Fitting an antibody to the AseR repressor

An arginine stands out from one helix of our target, with a histidine one turn before it and a second arginine right beside it. The protein is the HTH-type transcriptional repressor AseR from unclassified Candidatus Aminicenantes, and the binder is an antibody Fv. All structures and binding effects here are computed estimates, untested by experiment.

Target sequence: MPDILRVFKSLADPTRLRIVRLLLQQDLCVCELMFVLEMAQSRVSHQLRILRDASLVEDVRDGQWIIYRLPDNVRTTIAPLLALFKEDKKSAGAIHADRRRLSACRKEGVRKKRCSPVDSLKSKAEEKPASAKKRSAGDSI

Starting antibody: VH: QVQLQQSGAELMKPGASVKISCKSTGYTFTDYQMEWIKQRPGHGLEWIGEIDPYDGDTNYNEKFKGKATFTADTSSNTAYMQLSSLTFEDSAVYYCARSDDIYAVPAMDYWGQGTSVTVSS VL: DIVMTQSPSSLSASLGGRVTITCKASQDIRGPLGWYQHRPGKGPRLLIHYTSLLAPGIPSRFSGGGSGRDYSFNISNLEPEDIATYYCLQLYEPPTFGGGTKLEIK

Modelled complex:
Amino acid sequence: MPDILRVFKSLADPTRLRIVRLLLQQDLCVCELMFVLEMAQSRVSHQLRILRDASLVEDVRDGQWIIYRLPDNVRTTIAPLLALFKEDKKSAGAIHADRRRLSACRKEGVRKKRCSPVDSLKSKAEEKPASAKKRSAGDSI
Amino acid sequence: QVQLQQSGAELMKPGASVKISCKSTGYTFTDYQMEWIKQRPGHGLEWIGEIDPYDGDTNYNEKFKGKATFTADTSSNTAYMQLSSLTFEDSAVYYCARSDDIYAVPAMDYWGQGTSVTVSS
Amino acid sequence: DIVMTQSPSSLSASLGGRVTITCKASQDIRGPLGWYQHRPGKGPRLLIHYTSLLAPGIPSRFSGGGSGRDYSFNISNLEPEDIATYYCLQLYEPPTFGGGTKLEIK
């Protein structure tokens, strides 16, 4: 585990907590995180860098995509902690909206339709994310 | 004391529709998703889908699209599942279950007692 | 859909003994996996969530583990109340159950 103070500082942010909650549910590309969070690529990438520097998030290659995920030891540490604070009402609206948009992200097939494959990342500054508000049904290909 | 109380057994004819209720007590209804599960004898358990009572968002297993419809009534803390165009394959025990896939640790932690639906001519 | 192959389909063991039940996924699971106890006439009961975390009120003689595709569930010091059918459930996409393991105590 990384330095404990760095870990707490990295989690002491509403957007980074949203990212961690989403990655507890599934591994995601940057463009999927952009879709769910409704944020620009530069903002999402910045938050992911902070989390990665704290060793809370890693990026891995899965076929032609770069996937962000929580390492297994991080998942088993963070999940019980978040379960302890289930009744945080301040963020309830954002959490429900993120859940709904994650469902839409799966149903719409955002990864295949909107993410940049690994080989095209050499031109990453030219990639423009699509804006989306809902994830598709699981049968929408 | 979290409790999910389901409506009673139903005897139905083919082609009819049935609506099963799941009344929640002991927790904040809109903080959790409601899952629906089917158990046919000899076939184990199948996930039908879910509803988020907070905003009414639904997710259906592709197998059950057009068969099952979920609603939630936040004034009565009750979730509903309607099964349409019943066939003999719809004869099963149906469960509701609460889940916490909203706050990051999904699990189906409390279940209803089950509702038996029997479809026969 | 992720297919969960649960083994064995049934087993018989002695009071005070130990049993192991396994679930194998058709692909790596990156989402939560849980273990549930189902007695006839009652709703299923959550025992283990997120692979290895005991649900509230569940005794430590229940345990779970695994990663990737291979998951296990153990009951030690078997008691008569443990007569039930046990299921794994993966919640990654879409949720799918193992086929179940019927436990008898002789």
């Amino acid at each position: 585990m990384p330095d404990i103070l760095r870990v707490f500082k990295s989690l002491a942010d509403p957007t980074r907590l949203r990212i961690v909650r989403l990655l507890l549910q599934q591994d995601l590309c940057v463009c999927e995180l952009m879709f769910v969070l409704e944020m620009a690529q530069s903002r999402v990438s910045h938050q992911l860098r902070i989390l990665r520097d704290a060793s809370l998030v890693e990026d891995v290659r899965d076929g032609q995509w770069i996937i962000y995920r929580l390492p297994d030891n991080v998942r088993t540490t963070i999940a019980p902690l978040l379960a302890l604070f289930k009744e945080d009402k301040k963020s309830a609206g954002a959490i429900h909206a993120d859940r709904r948009r994650l469902s839409a992200c799966r149903k719409e097939g955002v990864r295949k339709k909107r993410c940049s494959p690994v080989d095209s990342l050499k031109s990453k500054a030219e990639e423009k994310p699509a804006s989306a508000k809902k994830r598709s049904a699981g049968d929408s290909i | 004391q979290v409790q999910l109380q389901q409506s009673g057994a139903e005897l139905m004819k083919p082609g009819a529709s049935v609506k099963i209720s799941c009344k929640s007590t002991g927790y904040t209804f809109t903080d959790y998703q409601m899952e629906w599960i089917k158990q046919r004898p000899g076939h184990g358990l199948e996930w039908i889908g879910e509803i988020d009572p907070y905003d009414g968002d639904t997710n259906y297993n592709e197998k059950f699209k057009g068969k099952a419809t979920f609603t939630a009534d936040t004034s009565s803390n009750t979730a509903y599942m309607q099964l349409s165009s019943l066939t003999f394959e719809d004869s099963a025990v149906y469960y509701c279950a609460r889940s916490d896939d909203i706050y990051a640790v999904p699990a189906m932690d409390y279940w209803g007692q089950g509702t038996s639906v029997t479809v026969s001519s | 859909d992720i297919v969960m192959t649960q083994s064995p389909s049934s087993l018989s063991a002695s009071l005070g003994g130990r049993v192991t039940i396994t679930c194998k996924a058709s692909q790596d699971i990156r989402g939560p996996l849980g273990w549930y106890q189902h007695r006839p006439g009652k709703g299923p009961r959550l025992l283990i969530h997120y692979t290895s975390l005991l649900a509230p009120g569940i005794p430590s003689r229940f345990s779970g583990g695994g990663s990737g595709r291979d998951y296990s569930f153990n009951i030690s010091n078997l008691e008569p109340e443990d007569i039930a059918t046990y299921y794994c459930l993966q919640l990654y996409e879409p949720p799918t159950f193992g086929g179940g393991t019927k436990l008898e105590i002789k």

Antibody residues carry HC or LC, for heavy or light chain, and are numbered sequentially along each. Unprefixed residues belong to the target. That arginine is R99, and the heavy chain covers its helix from I95 to K107, while the light chain lies near L24, D27, R75 and A79. Each candidate is compared with the parent sequence, the best design so far.

Relative to the parent sequence, HC Y54Q/LC R30E/LC L53M is predicted to bind far worse. In the parent, HC Y54 rests against G93 and H96, LC L53 touches P80, and LC R30 forms salt bridges with D27 and D62. A glutamate facing those acids plausibly repels them, but the candidate cannot be placed reliably on the target, so the cause stays uncertain.

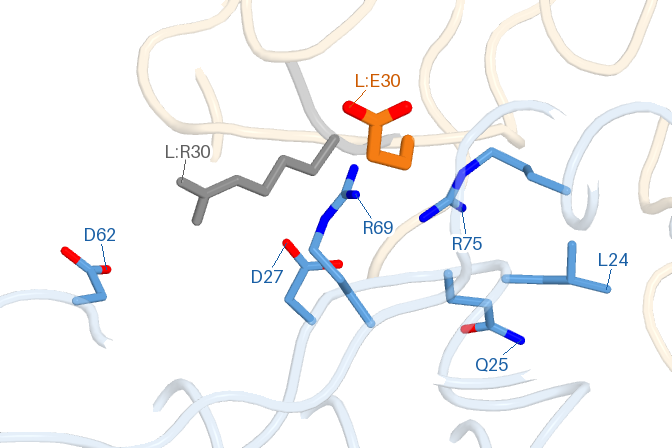
LC R30E near the target's D27, D62, R69 and R75, with the old side chain gray, the new one orange and target residues blue. These views use one predicted model apiece and draw its polar contacts as dashes; the text counts only contacts that most of the models share.

The binder is next altered by LC R30P/LC P32L/LC Y50T, and its predicted grip loosens. Proline gives up the salt bridges of LC R30, and threonine loses the hold LC Y50 had on L24, R75 and A79. The pose shifts and LC L32 reaches Q26 and R106, apparently too little compensation. The parent sequence stays.

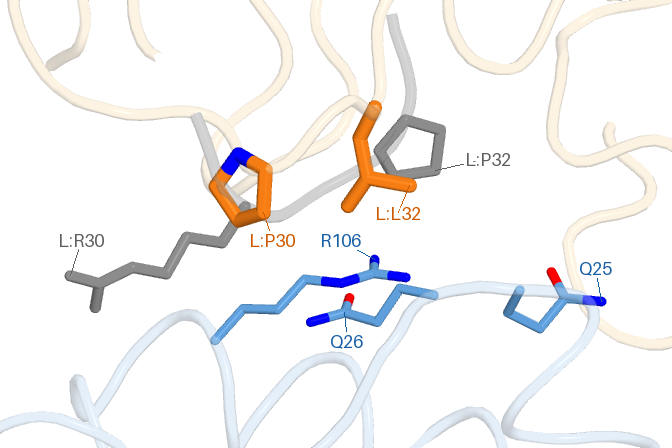
LC R30P/LC P32L near Q25, Q26 and R106, with the old binder laid onto the new pose.

HC D52G makes an equivalent binder in the model. Glycine has no side chain to keep the hydrogen bond to H96, and salt bridges to K86 and K89 disappear elsewhere. These contacts seem dispensable, but a tie does not replace the parent.

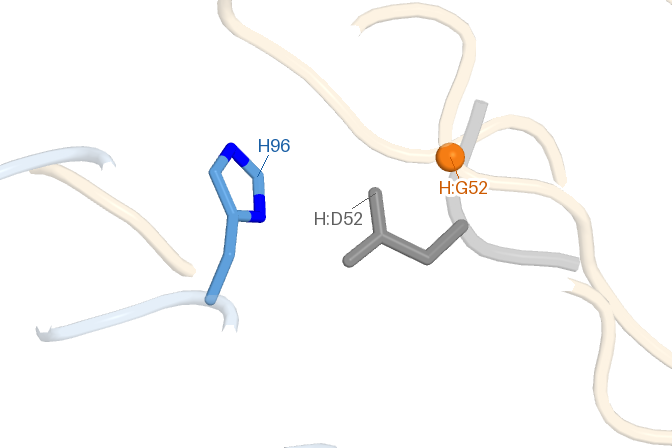
HC D52G beside H96.

HC D100Y/LC Y50E/LC Y92D yields a binder expected to grip less firmly. HC Y100 trades the aspartate's salt bridge with K86 for contact with R99, and LC D92 lets go of Q26. LC E50 pairs with R75 but no longer reaches L24 or A79. The new charge pair may be a poor exchange for a ring's broad surface, though any of the three substitutions could contribute.

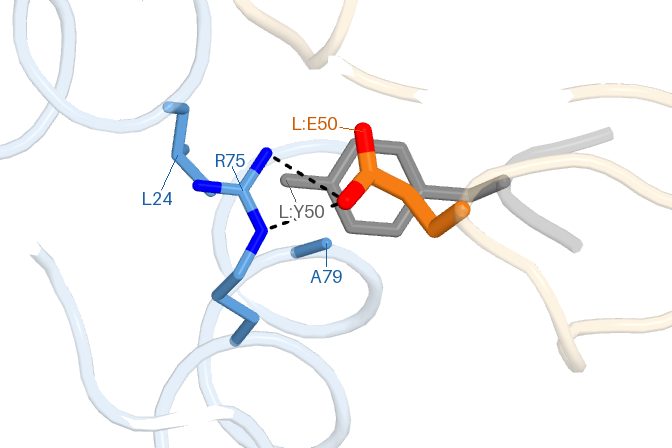
LC Y50E among L24, R75 and A79.

Engineered into the parent sequence, HC D31E/HC D52E/LC G31A preserves predicted binding. HC E52 keeps the hydrogen bond to H96, HC E31 only brushes its former salt-bridge partner K89, and LC A31 grazes R75. The pose moves, with gains and losses that appear to cancel.

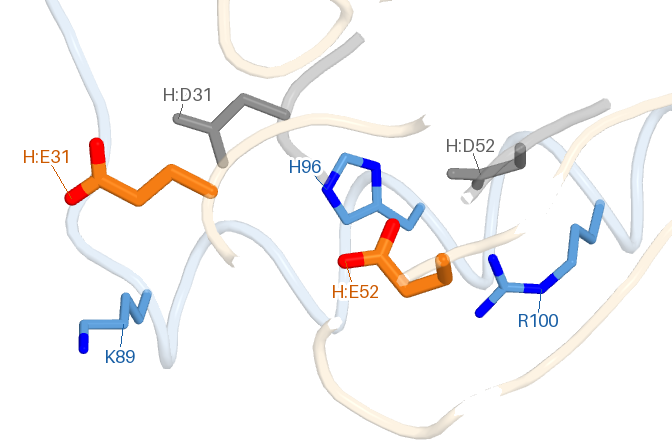
HC D31E/HC D52E near K89, H96 and R100.

LC Y50F is expected to bind about the same as the parent sequence. Removing the hydroxyl in CDR-L2 costs the hydrogen bonds to R75 and the L24 backbone, yet the ring still lies against R75 and A79. This suggests that the ring is the useful part of the tyrosine.

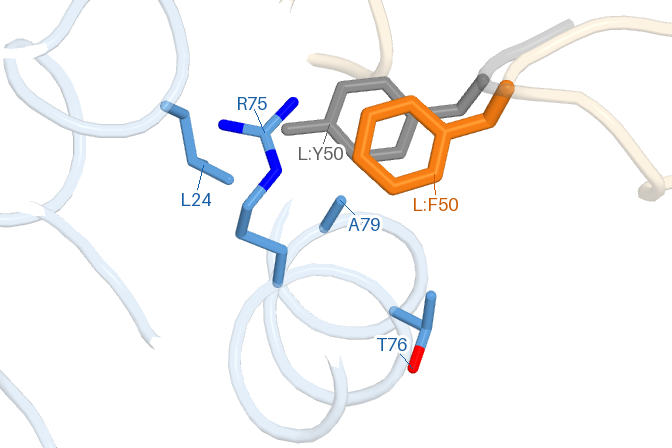
LC Y50F with L24, R75, T76 and A79.

With HC D101S, the modeled grip stays as it was. This CDR-H3 aspartate sits against R99 and forms a salt bridge with it, whereas serine makes a backbone hydrogen bond with Q25. Surface salt bridges compete with water, which may be why this one can be traded away.

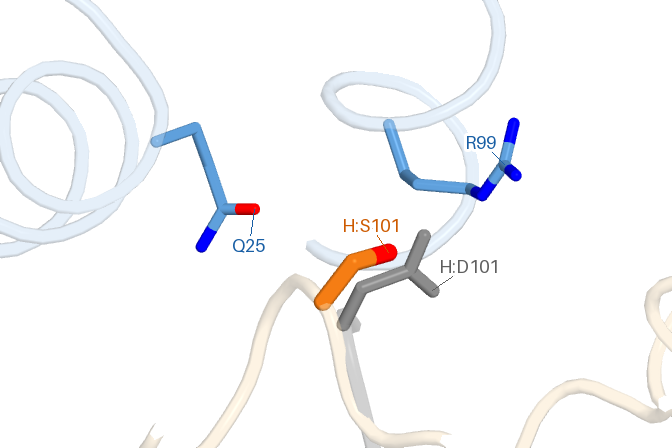
HC D101S with Q25 and R99.

HC T28Y/HC D52H/HC A104Q is predicted to be an equivalent binder. HC Y28 makes no lasting contact, HC H52 replaces a hydrogen bond with packing on H96 and R99, and HC Q104 meets A83 where alanine met R21 and L24. R99 leaves HC D101 for HC D55 and HC D57, so neighboring acids seem able to substitute for one another.

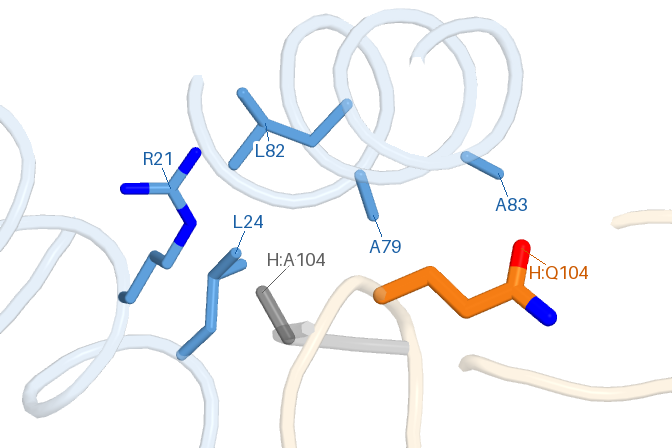
HC A104Q among R21, L24, A79, L82 and A83.

HC Y103F yields a binder that should grip just as firmly, according to the model. The ring stays against I95, while contact with K86 and a backbone hydrogen bond with R21 are lost. This hydroxyl also looks optional, and the starting antibody remains the parent.

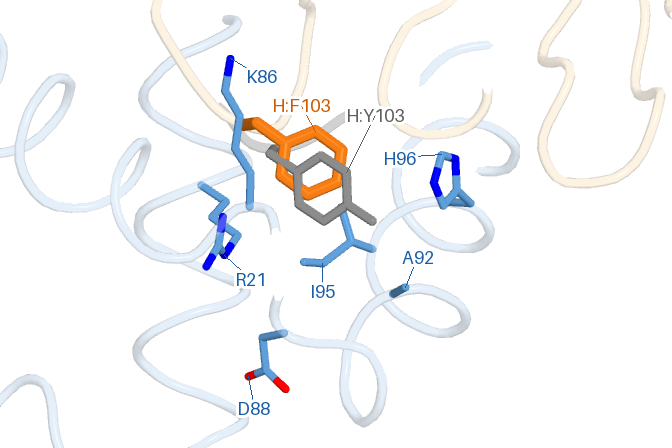
HC Y103F near R21, K86, I95 and H96.

Introducing HC Y103N/LC P32G/LC Y92H loosens predicted binding. Asparagine keeps K86 but loses I95 and the bond with R21. LC G32 gives up proline's faint touch on L24, and LC H92 skims Q25 where tyrosine leaned on Q26. Less nonpolar contact is a reasonable explanation, though no substitution is isolated.

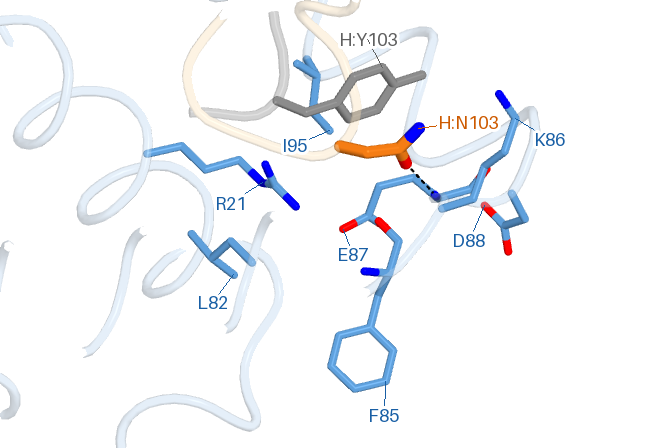
HC Y103N near R21, K86 and I95.

LC P32L alone is predicted to bind better than the parent sequence. Proline in CDR-L1 hardly reaches L24, while the longer leucine settles against Q25. The pose shifts, bringing HC D31 onto H96 and HC Y54 onto R100, as HC D52 releases H96. Leucine may fill a gap, and its earlier loss now points toward the accompanying LC R30P/LC Y50T. This candidate becomes the parent sequence.

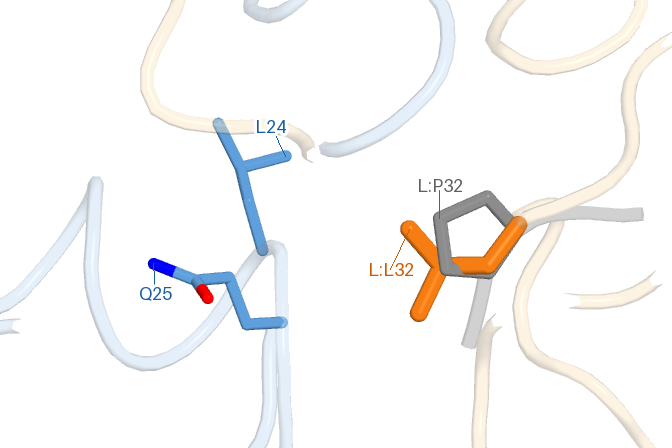
LC P32L beside L24 and Q25.

Altered by HC Q33R, the new parent keeps its predicted grip. Glutamine hydrogen-bonds to R99 and packs against it. Arginine retains only the packing and brings like charges together, a cost that nearby acids may soften. The substitution is not retained here.

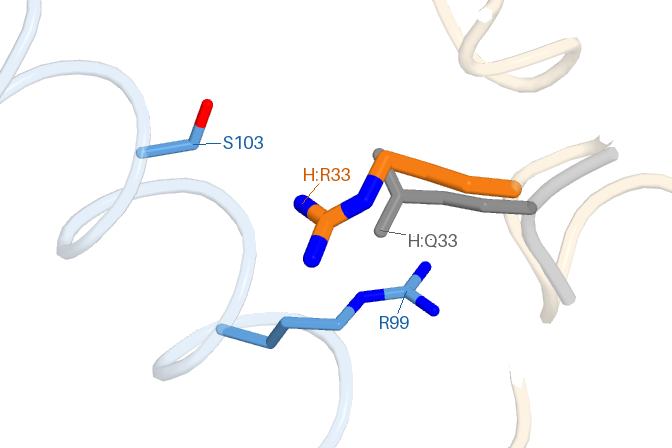
HC Q33R near R99 and S103.

HC D55G/HC A104M/LC Y50N makes a poorer binder in the model. HC position 55 only grazes R100 either way, and HC M104 swaps faint contacts around L24 for faint ones at A79 and A83. The clearest local loss is at LC N50, which lacks the ring's packing on L24 and A79. The pose also shifts, pulling HC D31 off H96 and HC Y54 off R100.

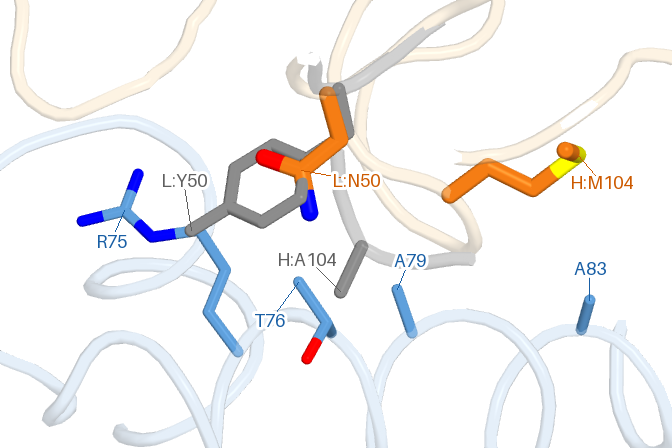
HC A104M/LC Y50N near R75, T76, A79 and A83, with the old binder laid onto the new pose.

HC Y32F/HC D55E/LC Y50H yields a binder predicted to hold less firmly. HC position 32 remains out of contact, and HC E55 gains a salt bridge with R100, although HC D57 loses its own with K107. LC H50 lies on R75 but misses L24 and A79. A smaller, more polar ring may suit that nonpolar patch poorly.

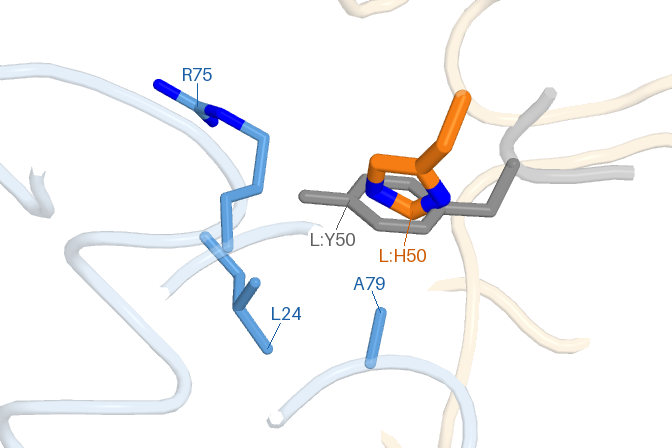
LC Y50H with L24, R75 and A79.

Engineered into the parent sequence, HC P106Y weakens computed binding. Tyrosine keeps proline's contact with Q25 and adds L24, so the local contacts do not explain the loss. Its bulk may disturb the wider fit, since HC D31 leaves H96 and HC Y54 moves from R100 back to H96.

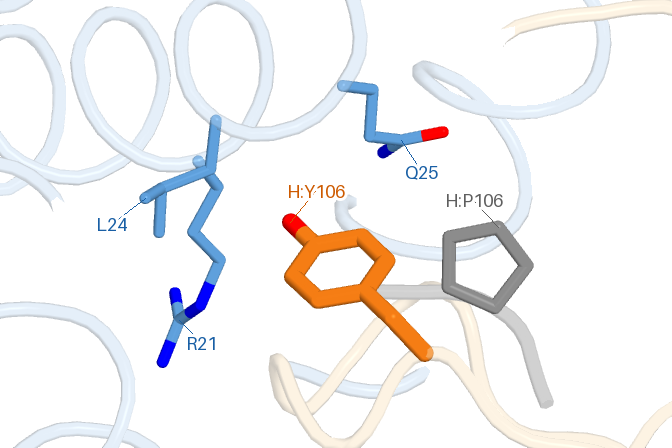
HC P106Y near R21, L24 and Q25.

HC D101E/HC Y103L/LC R30Y is predicted to bind worse than the parent sequence. HC E101 keeps its bond to H96 but loses R99, and HC L103 touches A83 as tyrosine did. In this parent, LC R30 forms salt bridges with D27 and D72 and bonds to the L70 backbone. Tyrosine merely rests on Q25, Q26 and D27, and the pose shifts. Losing that polar network is a plausible cause.

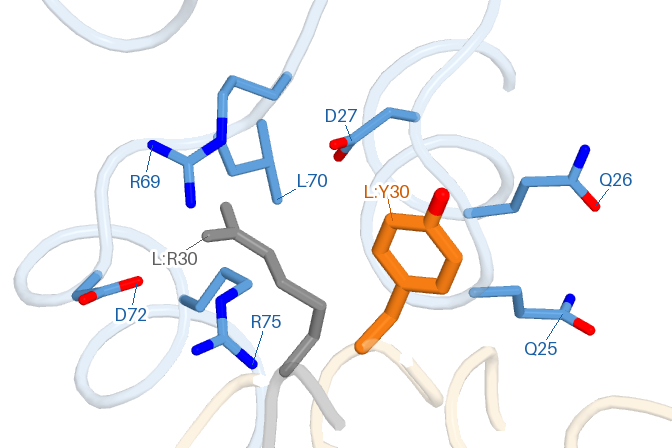
LC R30Y near Q25, Q26, D27, L70, D72 and R75.

The binder is altered by HC Q33R/HC S99R/HC P106S, and its predicted grip tightens. HC R33 sits near the like charge of the target's R99, which loses its salt bridge with HC D101. HC R99, like the serine before it, makes no lasting contact, and HC S106 only brushes Q25. The gains lie elsewhere in CDR-H3, where the HC I102 and HC V105 backbones now hydrogen-bond with R21 and Q25. Removing proline may let the loop settle, but that is an inference. Since HC Q33R alone was neutral, the benefit seems to need at least one of the other substitutions. All three are kept.

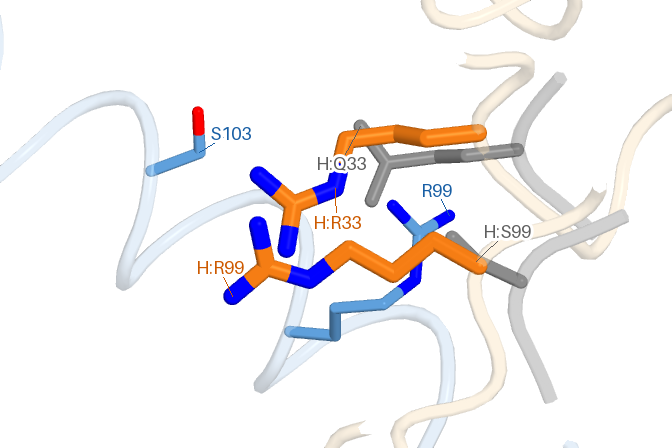
HC Q33R/HC S99R near the target's R99 and S103.

This candidate is the best overall, carrying HC Q33R/HC S99R/HC P106S/LC P32L. It is predicted to bind far better than the start, with moderate confidence in the modeled interface.

Final antibody: VH: QVQLQQSGAELMKPGASVKISCKSTGYTFTDYRMEWIKQRPGHGLEWIGEIDPYDGDTNYNEKFKGKATFTADTSSNTAYMQLSSLTFEDSAVYYCARRDDIYAVSAMDYWGQGTSVTVSS VL: DIVMTQSPSSLSASLGGRVTITCKASQDIRGLLGWYQHRPGKGPRLLIHYTSLLAPGIPSRFSGGGSGRDYSFNISNLEPEDIATYYCLQLYEPPTFGGGTKLEIK

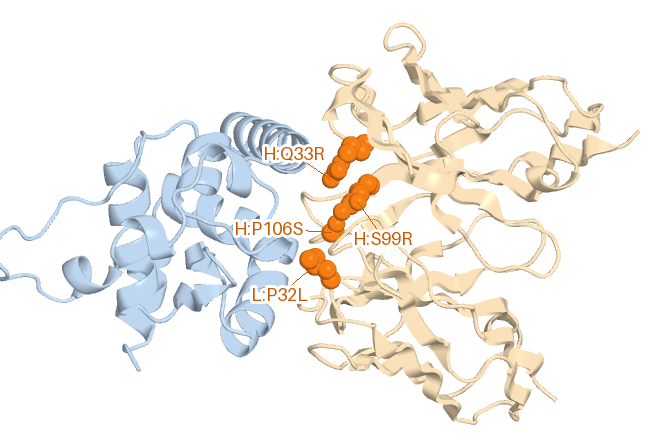
The whole final complex, with the target pale blue, the binder pale orange and side chains that differ from the start as orange spheres.

For this target, the predictions favor arginine at LC 30 facing D27 and D72, leucine at LC 32 against Q25, and tyrosine or phenylalanine at LC 50 across R75 and A79. Every candidate that removed that arginine or put another kind of residue at LC 50 fared worse, though always with other substitutions present. In the final model, nonpolar HC I102 covers I95 and H96, HC V105 covers L24 and A79, and both add backbone hydrogen bonds. HC D31 and HC Y54 hold the helix at H96 and R100.

The acids at HC 52 and HC 101 look individually replaceable, and an added salt bridge is no guarantee of a gain. The predictions argue against tyrosine at HC 106, where serine is part of the best combination, and against trading the light chain's nonpolar packing for smaller polar side chains.